Substitutions in an antibody Fv against a Pseudonocardiaceae carrier domain

The target is a carrier domain-containing protein from Pseudonocardiaceae.

Target sequence: MTIAPSKSGLSTEQLVATLAELMTQGGFPTTARELNENLDALYDKWELDSLGHLDLMVALGNRFGVTITDADAEELKTPTATLHFLTTVLRVDS

Starting Fv, with VH and VL each numbered sequentially: VH: QVQLVQSGAEVKKPGASVKVSCKASGYTLTNHPIQWVRQAPGQGLEWMGEIFPGIDVSEYTENFKDRVTMTRDTSTSTVYMELSSLRSEDTAVYYCARVIISLDSGRRFDVWGQGTLVTVSS VL: DIQMTQSPSSLSASVGDRVTITCGASENIGNLLNWYQQKPGKAPKLLIYGNNKLEDGVPSRFSGSGSGTDFTLTISSLQPEDFATYYCQNAGVGGYTFGQGTKVEIK

Here is the predicted structure of the unmutated complex.
């Protein structure tokens, strides 16, 4: 039994799939399966440099309608950290 | 060039519904939210809500949550706003606008549709 | 919801005048404040975002300042094409409410 998410119908699997999609759109190809197998790896495993990482954070914010600050981005250096952040902010009710 | 083109003016009776379309071009619809704002004659701007086309999620203000539905069709790069149970005070120009979310500047509405006049009269 | 209160409701000024419009937020919104210009019969046009960042293509006579709860839009030398209504908007969380608008009339 899952608790209803703050944004309708989103699951961890959808978050991973979306992260893989946005990384790939940004020129850093991957798949949901590869991410699930490497969740704790630093993004430089996929050749994300500082600019690519910034672009990814902006793309995530625009896709999910969340504000990702510079301070947040500094902490979001792995898929695990990113997914935990998204899960937290998307589940928070007012 | 980024552009949002809205459907034409509508005249409706109280109790009816209206569905306004907003077609995006010059960018990928799923990469940005679309917000809806209305403006009654001689009045200011009223934010109604937003849709996130990339995840098919919508959020509405309390004033509209029971009467508004926002949907999208990614194959035509179009979003829709449907307002039901229309009243005379719903007479307004309805705008869609693209949202840009940035790390340090919050949200901004950088590109606006031309507006759709909806007139509700008995 | 965060309430946005603009002052004045309207003003008249001459070409070349320095014009200031203020916007107050009911809660601290940091720098997350936008300004828009709207001419009759037209959609709003973004002027300034993030309090003090000028949108591309907007003349440099427009500037924004302030922070927290108190914000100001300045037009350093009013031009005939600046006759319009101006709106501030909360760009943060808690809804994206607009101020009630300030009508600028050119004498």
């Amino acid at each position: 039994m899952t608790i209803a998410p703050s944004k309708s119908g989103l699951s961890t699997e959808q978050l991973v799939a979306t992260l893989a999609e946005l990384m790939t759109q940004g020129g850093f190809p991957t798949t949901a399966r590869e991410l699930n197998e490497n969740l704790d790896a630093l993004y430089d495993k996929w050749e994300l440099d500082s600019l690519g990482h910034l672009d990814l954070m902006v793309a995530l914010g625009n896709r999910f309608g969340v504000t990702i600050t510079d301070a947040d981005a500094e902490e979001l250096k792995t898929p695990t950290a990113t997914l935990h952040f998204l899960t937290t902010v998307l589940r928070v009710d007012s | 060039q980024v552009q949002l083109v809205q459907s034409g003016a509508e005249v409706k009776k109280p109790g009816a519904s209206v569905k306004v379309s907003c077609k995006a071009s010059g960018y990928t619809l799923t990469n940005h939210p679309i917000q809806w704002v209305r403006q009654a004659p001689g009045q200011g701007l009223e934010w109604m809500g937003e849709i996130f086309p990339g995840i098919d999620v919508s959020e509405y203000t309390e004033n509209f949550k029971d009467r508004v539905t926002m949907t999208r069709d990614t194959s035509t790069s179009t979003v829709y706003m449907e307002l039901s149970s229309l009243r005379s005070e719903d007479t307004a120009v309805y705008y869609c606008a693209r949202v840009i979310i940035s790390l340090d500047s919050g949200r901004r509405f950088d590109v606006w549709g031309q507006g759709t006049l909806v007139t509700v009269s008995s | 919801d965060i309430q946005m209160t603009q002052s004045p409701s309207s003003l008249s000024a001459s070409v070349g005048d320095r014009v200031t419009i203020t916007c107050g937020a009911s809660e601290n919104i940091g720098n997350l404040l936008n300004w828009y210009q709207q001419k009759p019969g037209k959609a709003p046009k973004l002027l300034i975002y993030g309090n003090n960042k000028l949108e591309d293509g907007v003349p440099s006579r427009f500037s924004g300042s302030g922070s927290g709860t108190d914000f100001t839009l300045t037009i350093s030398s009013l031009q005939p094409e600046d006759f319009a209504t101006y709106y501030c908007q909360n760009a943060g969380v808690g809804g994206y409410t607009f101020g009630q608008g300030t009508k600028v009339e050119i004498k």

Every structure and effect we discuss comes from a prediction model, and real binding may differ.

We begin in CDR-H3 with VH Ile101 to Val. The isoleucine rests against the target's Val66. This candidate is a poorer predicted binder than the starting design, and the model cannot place it reliably. Valine is just one carbon shorter, which suggests that the full reach of isoleucine matters here.

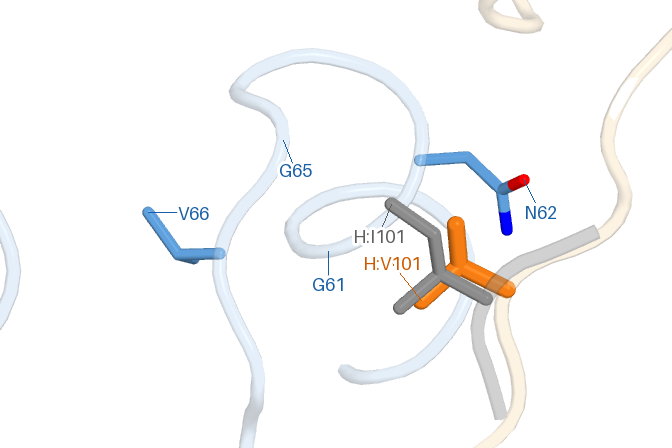
VH Ile101 to Val near target Gly61, Asn62, Gly65 and Val66, with the old side chain gray, the new one orange and target residues blue, as in all the close-ups. Only one of the repeated predictions is pictured each time, with dashes for its possible hydrogen bonds; the text counts only contacts that most of the models share.

Now take VH Ile101 to Pro, replacing the same neighbor of target Val66. The substitution is predicted to be harmful, and again no dependable pose emerges. Proline shortens the side chain, restricts the backbone and removes its NH, any of which could unsettle the loop.

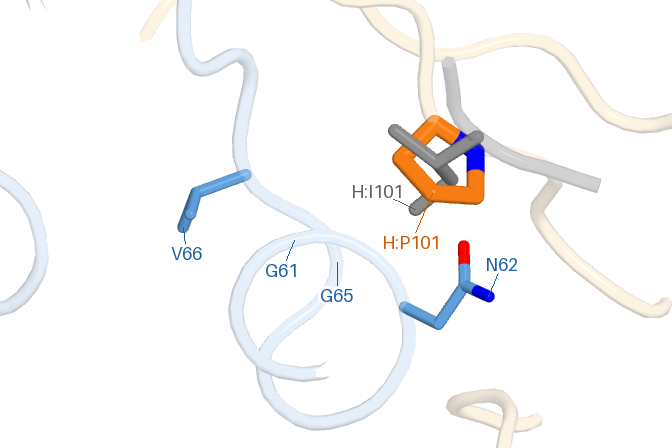
VH Ile101 to Pro beside target Gly61, Asn62, Gly65 and Val66.

One position earlier comes VH Ile100 to Gly, where the isoleucine has no lasting contact with the target. We get a poorer predicted binder with an uncertain placement. Contacts do not explain this, though glycine may leave CDR-H3 too flexible.

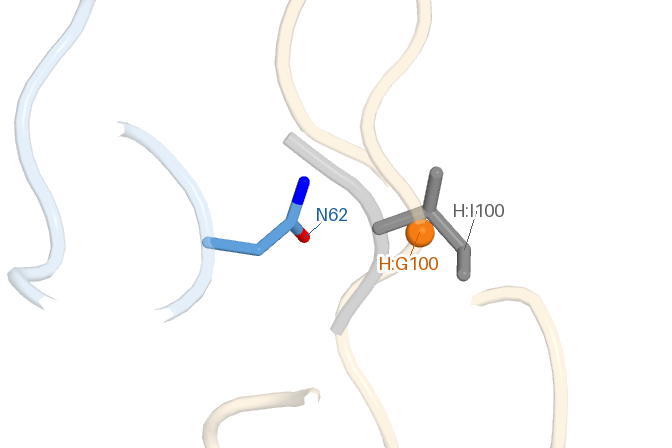
VH Ile100 to Gly, overlaid on the earlier pose near target Asn62.

In CDR-H1 we have VH Pro33 to Val. This proline also makes no regular target contact. Replacing it is predicted to be harmful, and the pose is unreliable. Perhaps the ring helps shape the loop in this design.

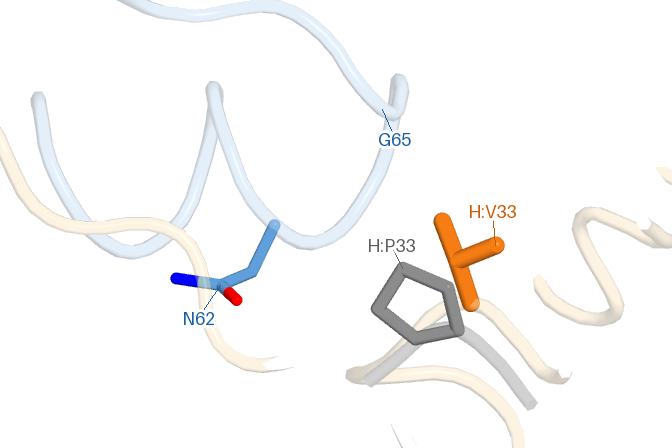
VH Pro33 to Val near target Asn62 and Gly65.

The next candidate combines VH Asn31 to Asp, Phe52 to Arg, Val99 to Ala and Leu103 to Arg. Asn31 grazes the target's Asn62 and Arg63, Phe52 in CDR-H2 lies against its Phe64, and the other two have no steady partner. The result is a poorer predicted binder, with no trustworthy pose. Giving up aromatic packing is a plausible cost, but we cannot single out one substitution. The starting design is still the running best.

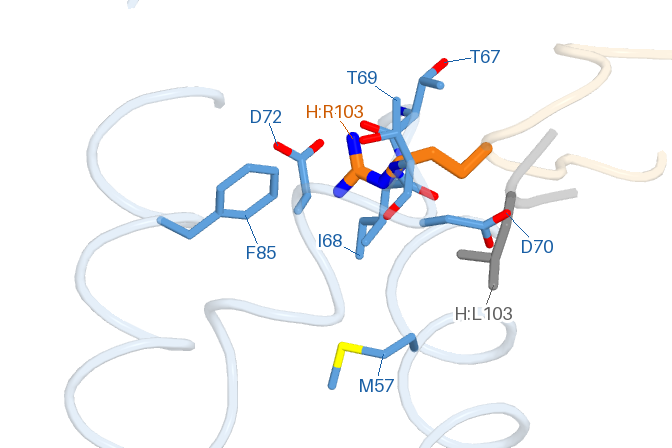
VH Leu103 to Arg, overlaid on the earlier pose near target Met57, Thr67 to Asp70, Asp72 and Phe85.

Consider VH Gly106 to Arg, at a CDR-H3 position with no persistent target contact. This is predicted to be helpful, and it becomes the running best. The arginine finds no steady partner either, so any benefit seems indirect, possibly from a less flexible loop.

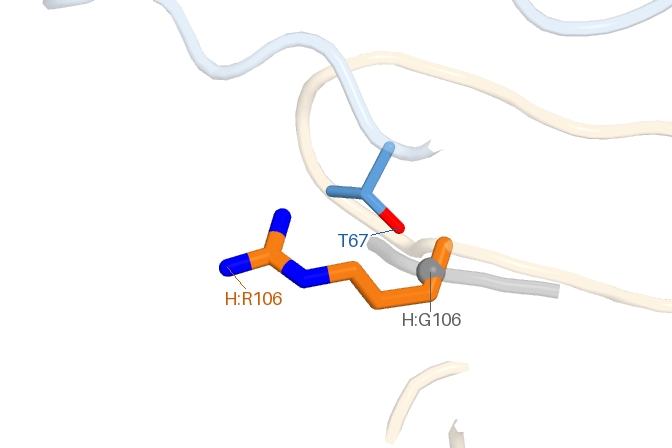
VH Gly106 to Arg near target Thr67.

To that design we add VH Ser58 to Ala, VH Arg108 to Tyr and VL Val93 to Asn. None of the old residues touches the target consistently. The candidate is a better predicted binder, and all three substitutions carry forward. VH Ala58 brushes the target's Pro5 while the others stay out of contact, which is too little to explain the gain or apportion it.

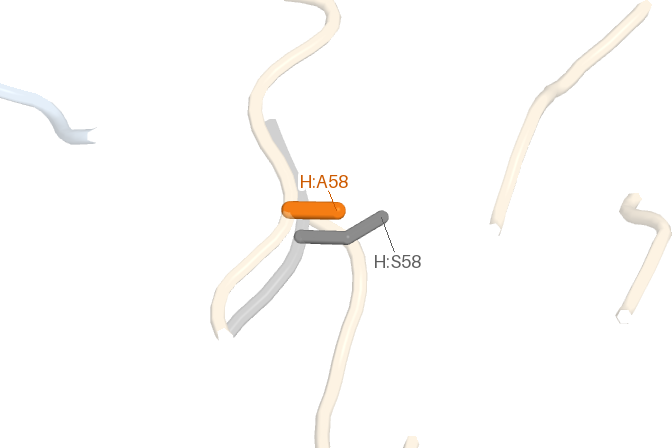
VH Ser58 to Ala, with no target residue close enough to draw.

In CDR-L3 comes VL Gly94 to Ser, where the glycine has no regular target contact. The substitution is predicted to be harmless but brings no gain, so the running best stands. The pose shifts and the serine just reaches the target's Met1, apparently too light a touch to matter.

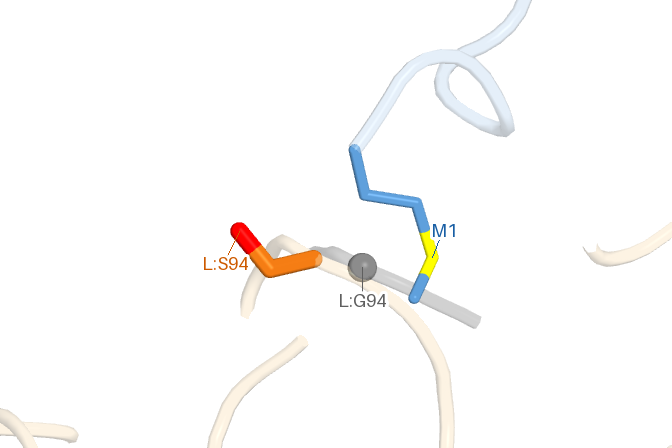
VL Gly94 to Ser near target Met1.

Over in CDR-L1 we try VL Gly30 to Asn, another glycine without a target partner. Here we obtain a better predicted binder and a new running best. The asparagine makes no lasting contact, so the interface offers no explanation.

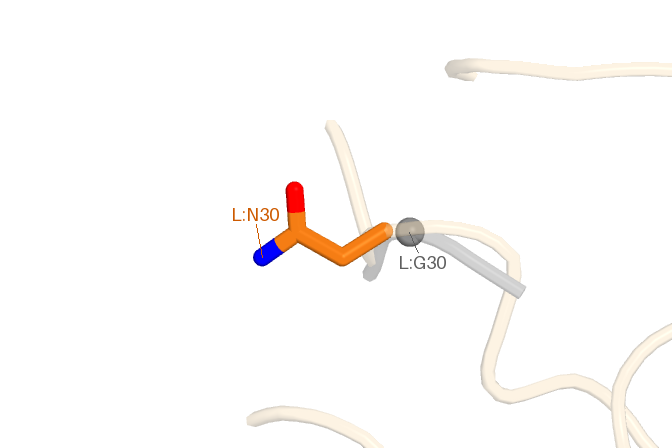
VL Gly30 to Asn, with no target residue within drawing range.

Next come VH Pro33 to Phe, Gly54 to Ser, Val99 to Arg and Ile101 to Pro. In the running best, Pro33 and Val99 skim the target's Asn62, and Gly54 skims its Arg63. Ile101 packs against target Asn62 and Gly65, and its backbone hydrogen bonds to Asn62. Together the substitutions are predicted to be very harmful, leaving no credible pose. Proline at VH 101 was already unfavorable alone, and larger side chains at the other positions may crowd the end of the target's helix.

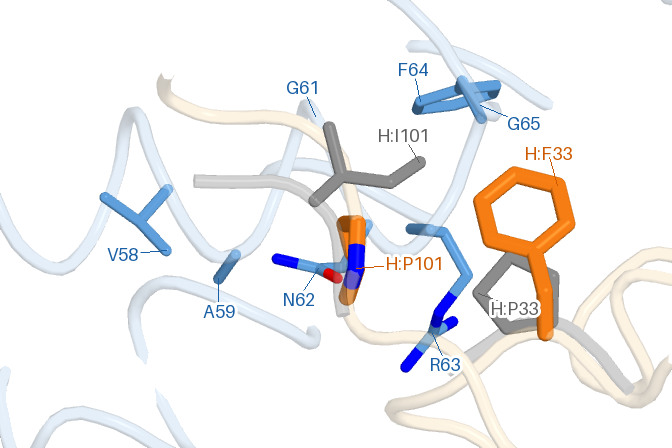
VH Ile101 to Pro and Pro33 to Phe, overlaid on the earlier pose near target Val58, Ala59 and Gly61 to Gly65.

Another candidate brings VH Leu29 to Ile, VH Asn31 to Ser, VL Asn30 to Gly and VL Gly94 to Ser. Only VH Asn31 has a steady partner, hydrogen bonding to the target's Arg63. This is a far poorer predicted binder. It takes a different pose, with VH Ser31 bonded backbone to backbone with target Gly65 and VL Ser94 grazing target Arg91. Losing the Arg63 bond and reversing the helpful VL Asn30 may both contribute.

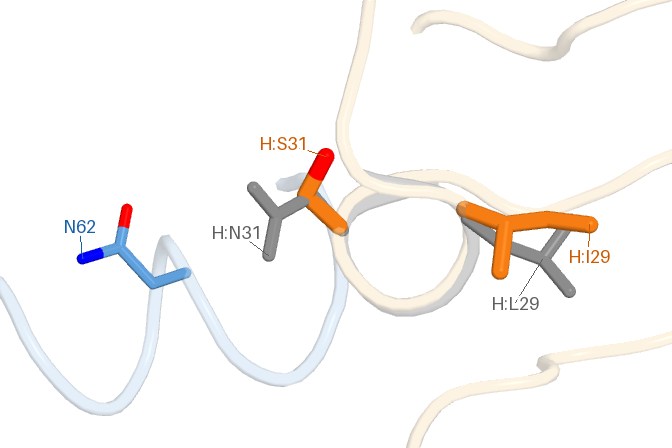
VH Asn31 to Ser and Leu29 to Ile near target Asn62, with the old binder laid onto the new pose.

We return to VH Ile101 to Val, now that the isoleucine packs against target Asn62 and Gly65 and bonds to Asn62 through its backbone. The substitution is predicted to be strongly harmful. Valine keeps the hydrogen bond but packs against target Gly61 and Asn62, no longer Gly65. A glycine leaves the target's backbone exposed, and the longer isoleucine probably covers that surface better.

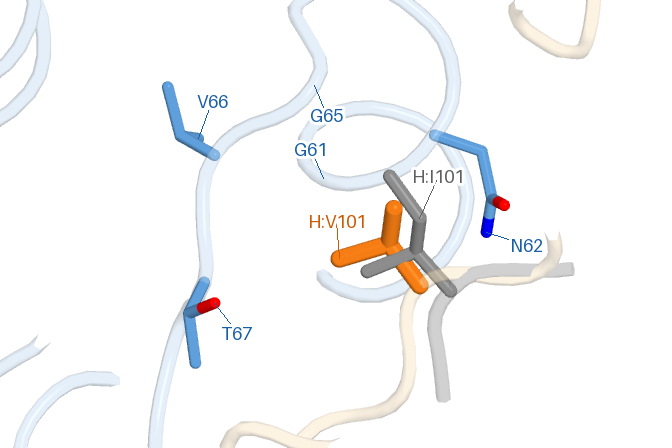
VH Ile101 to Val among target Gly61, Asn62, Gly65, Val66 and Thr67.

Now we combine VH Ile55 to Thr, Glu59 to Leu and Ile100 to Thr. Ile55, in CDR-H2, nestles against the target's Leu10, Arg63 and Phe64, while Glu59 brushes its Lys7 and Ile100 its Asn62. A much poorer predicted binder results, with no reliable placement. A small neutral residue at VH 55 may surrender packing without gaining anything in return, though the other substitutions could be responsible.

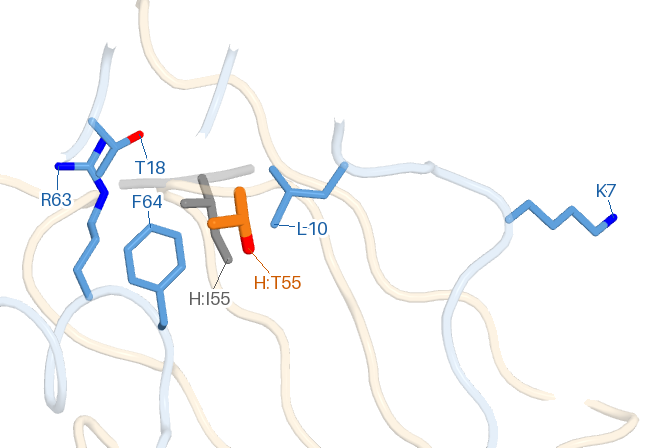
VH Ile55 to Thr near target Lys7, Leu10, Thr18, Arg63 and Phe64.

A related set is VH Ile55 to Asn, Glu59 to Ala and Asp104 to Pro. Ile55 and Glu59 have the contacts just described, and Asp104 sits near the like charge of the target's Asp70. The set is predicted to be very harmful. In a different pose, VH Asn55 lies against target Leu10 and hydrogen bonds to Thr18, VH Ala59 meets target Ser8, and VH Pro104 has no steady partner. Relief from repulsion seems not to offset the other changes, including the lost packing on target Arg63 and Phe64.

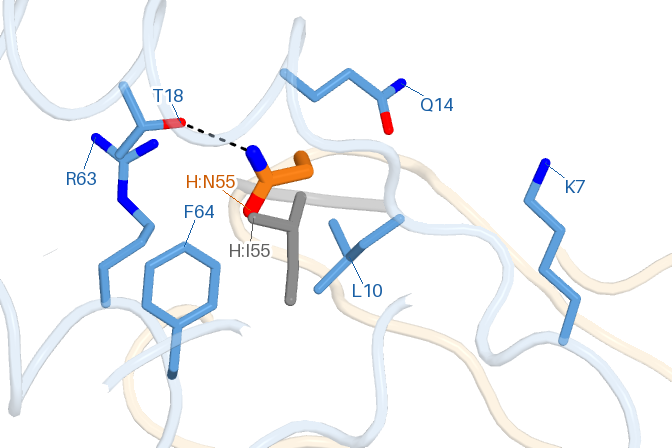
VH Ile55 to Asn near target Lys7, Leu10, Gln14, Thr18, Arg63 and Phe64.

VL Gly94 to Ser appears alone again, with the glycine still lacking a target partner. Predicted binding is about the same, and the running best is unchanged. The serine makes no steady contact, consistent with a position peripheral to the interface.

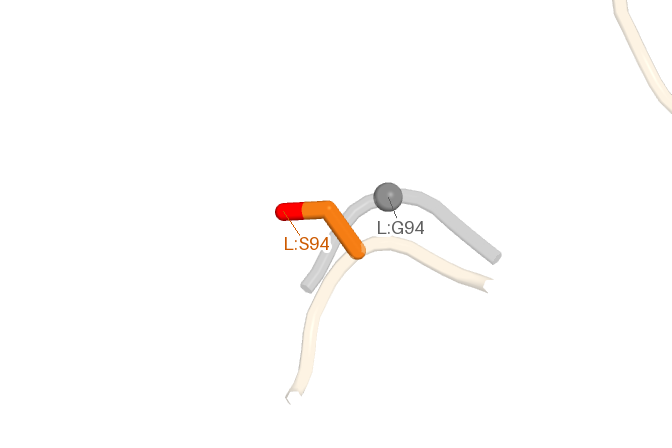
VL Gly94 to Ser, with no target residue near enough to show.

Next is VH Phe52 to Tyr. The phenylalanine ring lies against the target's Lys7, Phe64 and Gly65. Adding the hydroxyl gives a poorer predicted binder. The pose changes, and the tyrosine rests on target Leu90 instead. With these neighbors, the original site may not accommodate the extra polar group.

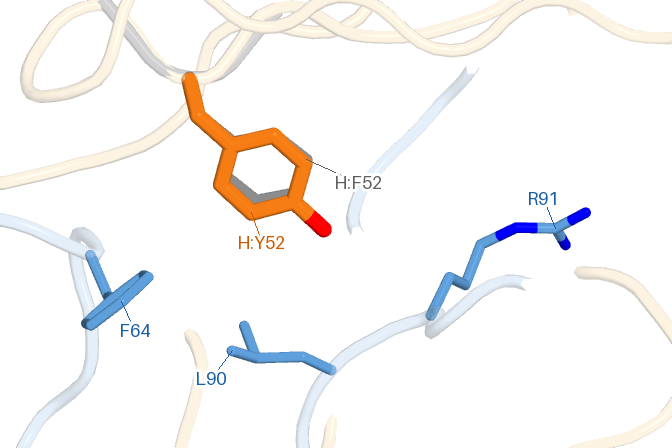
VH Phe52 to Tyr near target Phe64, Leu90 and Arg91, with the old binder laid onto the new pose.

We then take VH Pro33 to Val, Phe52 to Tyr, Ile55 to Asp and Ser102 to Thr together. Pro33 grazes target Asn62, Phe52 lies against target Lys7, Phe64 and Gly65, Ile55 against target Leu10, Arg63 and Phe64, and Ser102 has no steady partner. The combination is predicted to be helpful and becomes the running best.

VH Asp55 forms salt bridges with the target's Lys7 and Arg63 while still touching Phe64. VH Tyr52 keeps the ring's contacts and adds target Pro5. VH Val33 brushes target Asn62 and Gly65, and VH Thr102 brushes target Thr67 and Ile68. Backbone hydrogen bonds appear from VH Asn31 and Gly54 to target Arg63, and from VH Leu103 to target Asp70. The repulsion at VH Asp104 disappears, as do the bond from VH His32 to target Asn62 and the packing of VH Val57 on target Ser6. Charge pairing is an attractive explanation, since neutral threonine and asparagine at VH 55 could not offer it, but no candidate isolates the aspartate. Notice that VH Val33 and Tyr52 were each unfavorable alone in earlier designs, so context appears to matter.

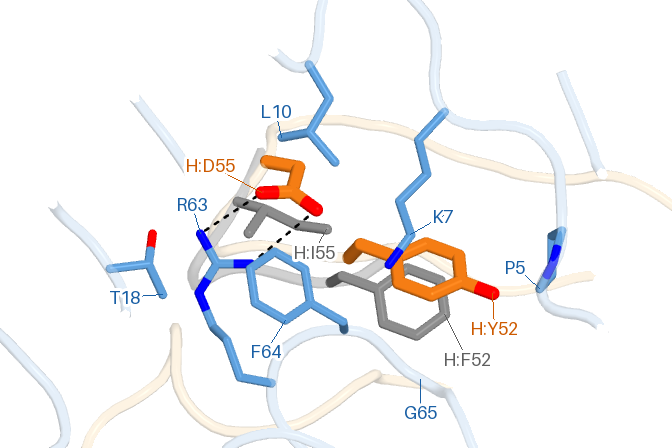
VH Phe52 to Tyr and Ile55 to Asp among target Pro5, Lys7, Leu10, Thr18, Arg63, Phe64 and Gly65.

From there we try VH His32 to Asn, Asp55 to Trp, Thr102 to Tyr and Arg107 to Gln. His32 packs against target Asn62, Asp55 holds its salt bridges and touches target Phe64, and Thr102 skims target Thr67 and Ile68. Arg107 hydrogen bonds to target Thr67 and the backbone of Gly65. This candidate is a poorer predicted binder. VH Trp55 covers target Leu10 and Phe64, VH Asn32 bonds to target Asn62, and VH Leu103 gains target Thr69, but VH Tyr102 and Gln107 only graze target Thr67. VH Tyr52 loses target Lys7, and VH Gly54 loses its bond to target Arg63. The new contacts probably cannot repay the lost salt bridges and hydrogen bonds.

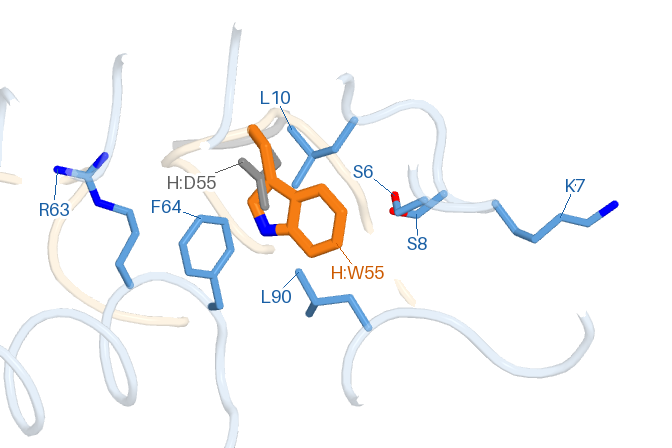
VH Asp55 to Trp near target Ser6, Lys7, Ser8, Leu10, Arg63, Phe64 and Leu90.

The overall best is therefore the candidate that introduced VH Asp55. It carries VH Val33, Tyr52, Asp55, Ala58, Thr102, Arg106 and Tyr108, with VL Asn30 and Asn93. It is a far better predicted binder than the start, with a confidently modelled interface.

Final sequence: VH: QVQLVQSGAEVKKPGASVKVSCKASGYTLTNHVIQWVRQAPGQGLEWMGEIYPGDDVAEYTENFKDRVTMTRDTSTSTVYMELSSLRSEDTAVYYCARVIITLDSRRYFDVWGQGTLVTVSS VL: DIQMTQSPSSLSASVGDRVTITCGASENINNLLNWYQQKPGKAPKLLIYGNNKLEDGVPSRFSGSGSGTDFTLTISSLQPEDFATYYCQNAGNGGYTFGQGTKVEIK

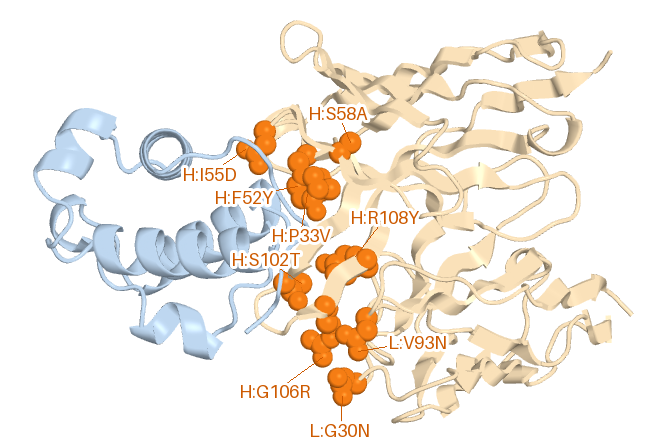
The final complex, with the target pale blue, the binder pale orange and side chains that differ from the start as orange spheres.

So what does this target want? The predictions favor a VH grip on the helix end and loop from Asn62 to Gly65, extending to Pro5 and Lys7 on one side and Asp70 on the other. In CDR-H2, they favor an aromatic ring at VH 52 against target Phe64, with tyrosine favored only alongside its companion substitutions, and an acid at VH 55 pairing with target Lys7 and Arg63. VH Gly54 bonds to target Arg63, while VH Val57 and Glu59 pack on target Lys7 and Pro5 respectively. In CDR-H1, VH Asn31 bonds to target Gln25 and Arg63, and VH His32 rests on target Asn62.

In CDR-H3, the clearest preference is isoleucine at VH 101, covering target Gly65. The favored design also has a hydrophobic VH Leu103 against target Leu54, Val58 and Asp70, and a long hydrogen bond donor, VH Arg107, reaching target Gly65 and Thr67. Away from direct contact, the predictions prefer VH Arg106 and VL Asn30 to glycine. They argue against valine or proline at VH 101, glycine at VH 100 and, less certainly because other substitutions came along, threonine, asparagine or tryptophan at VH 55.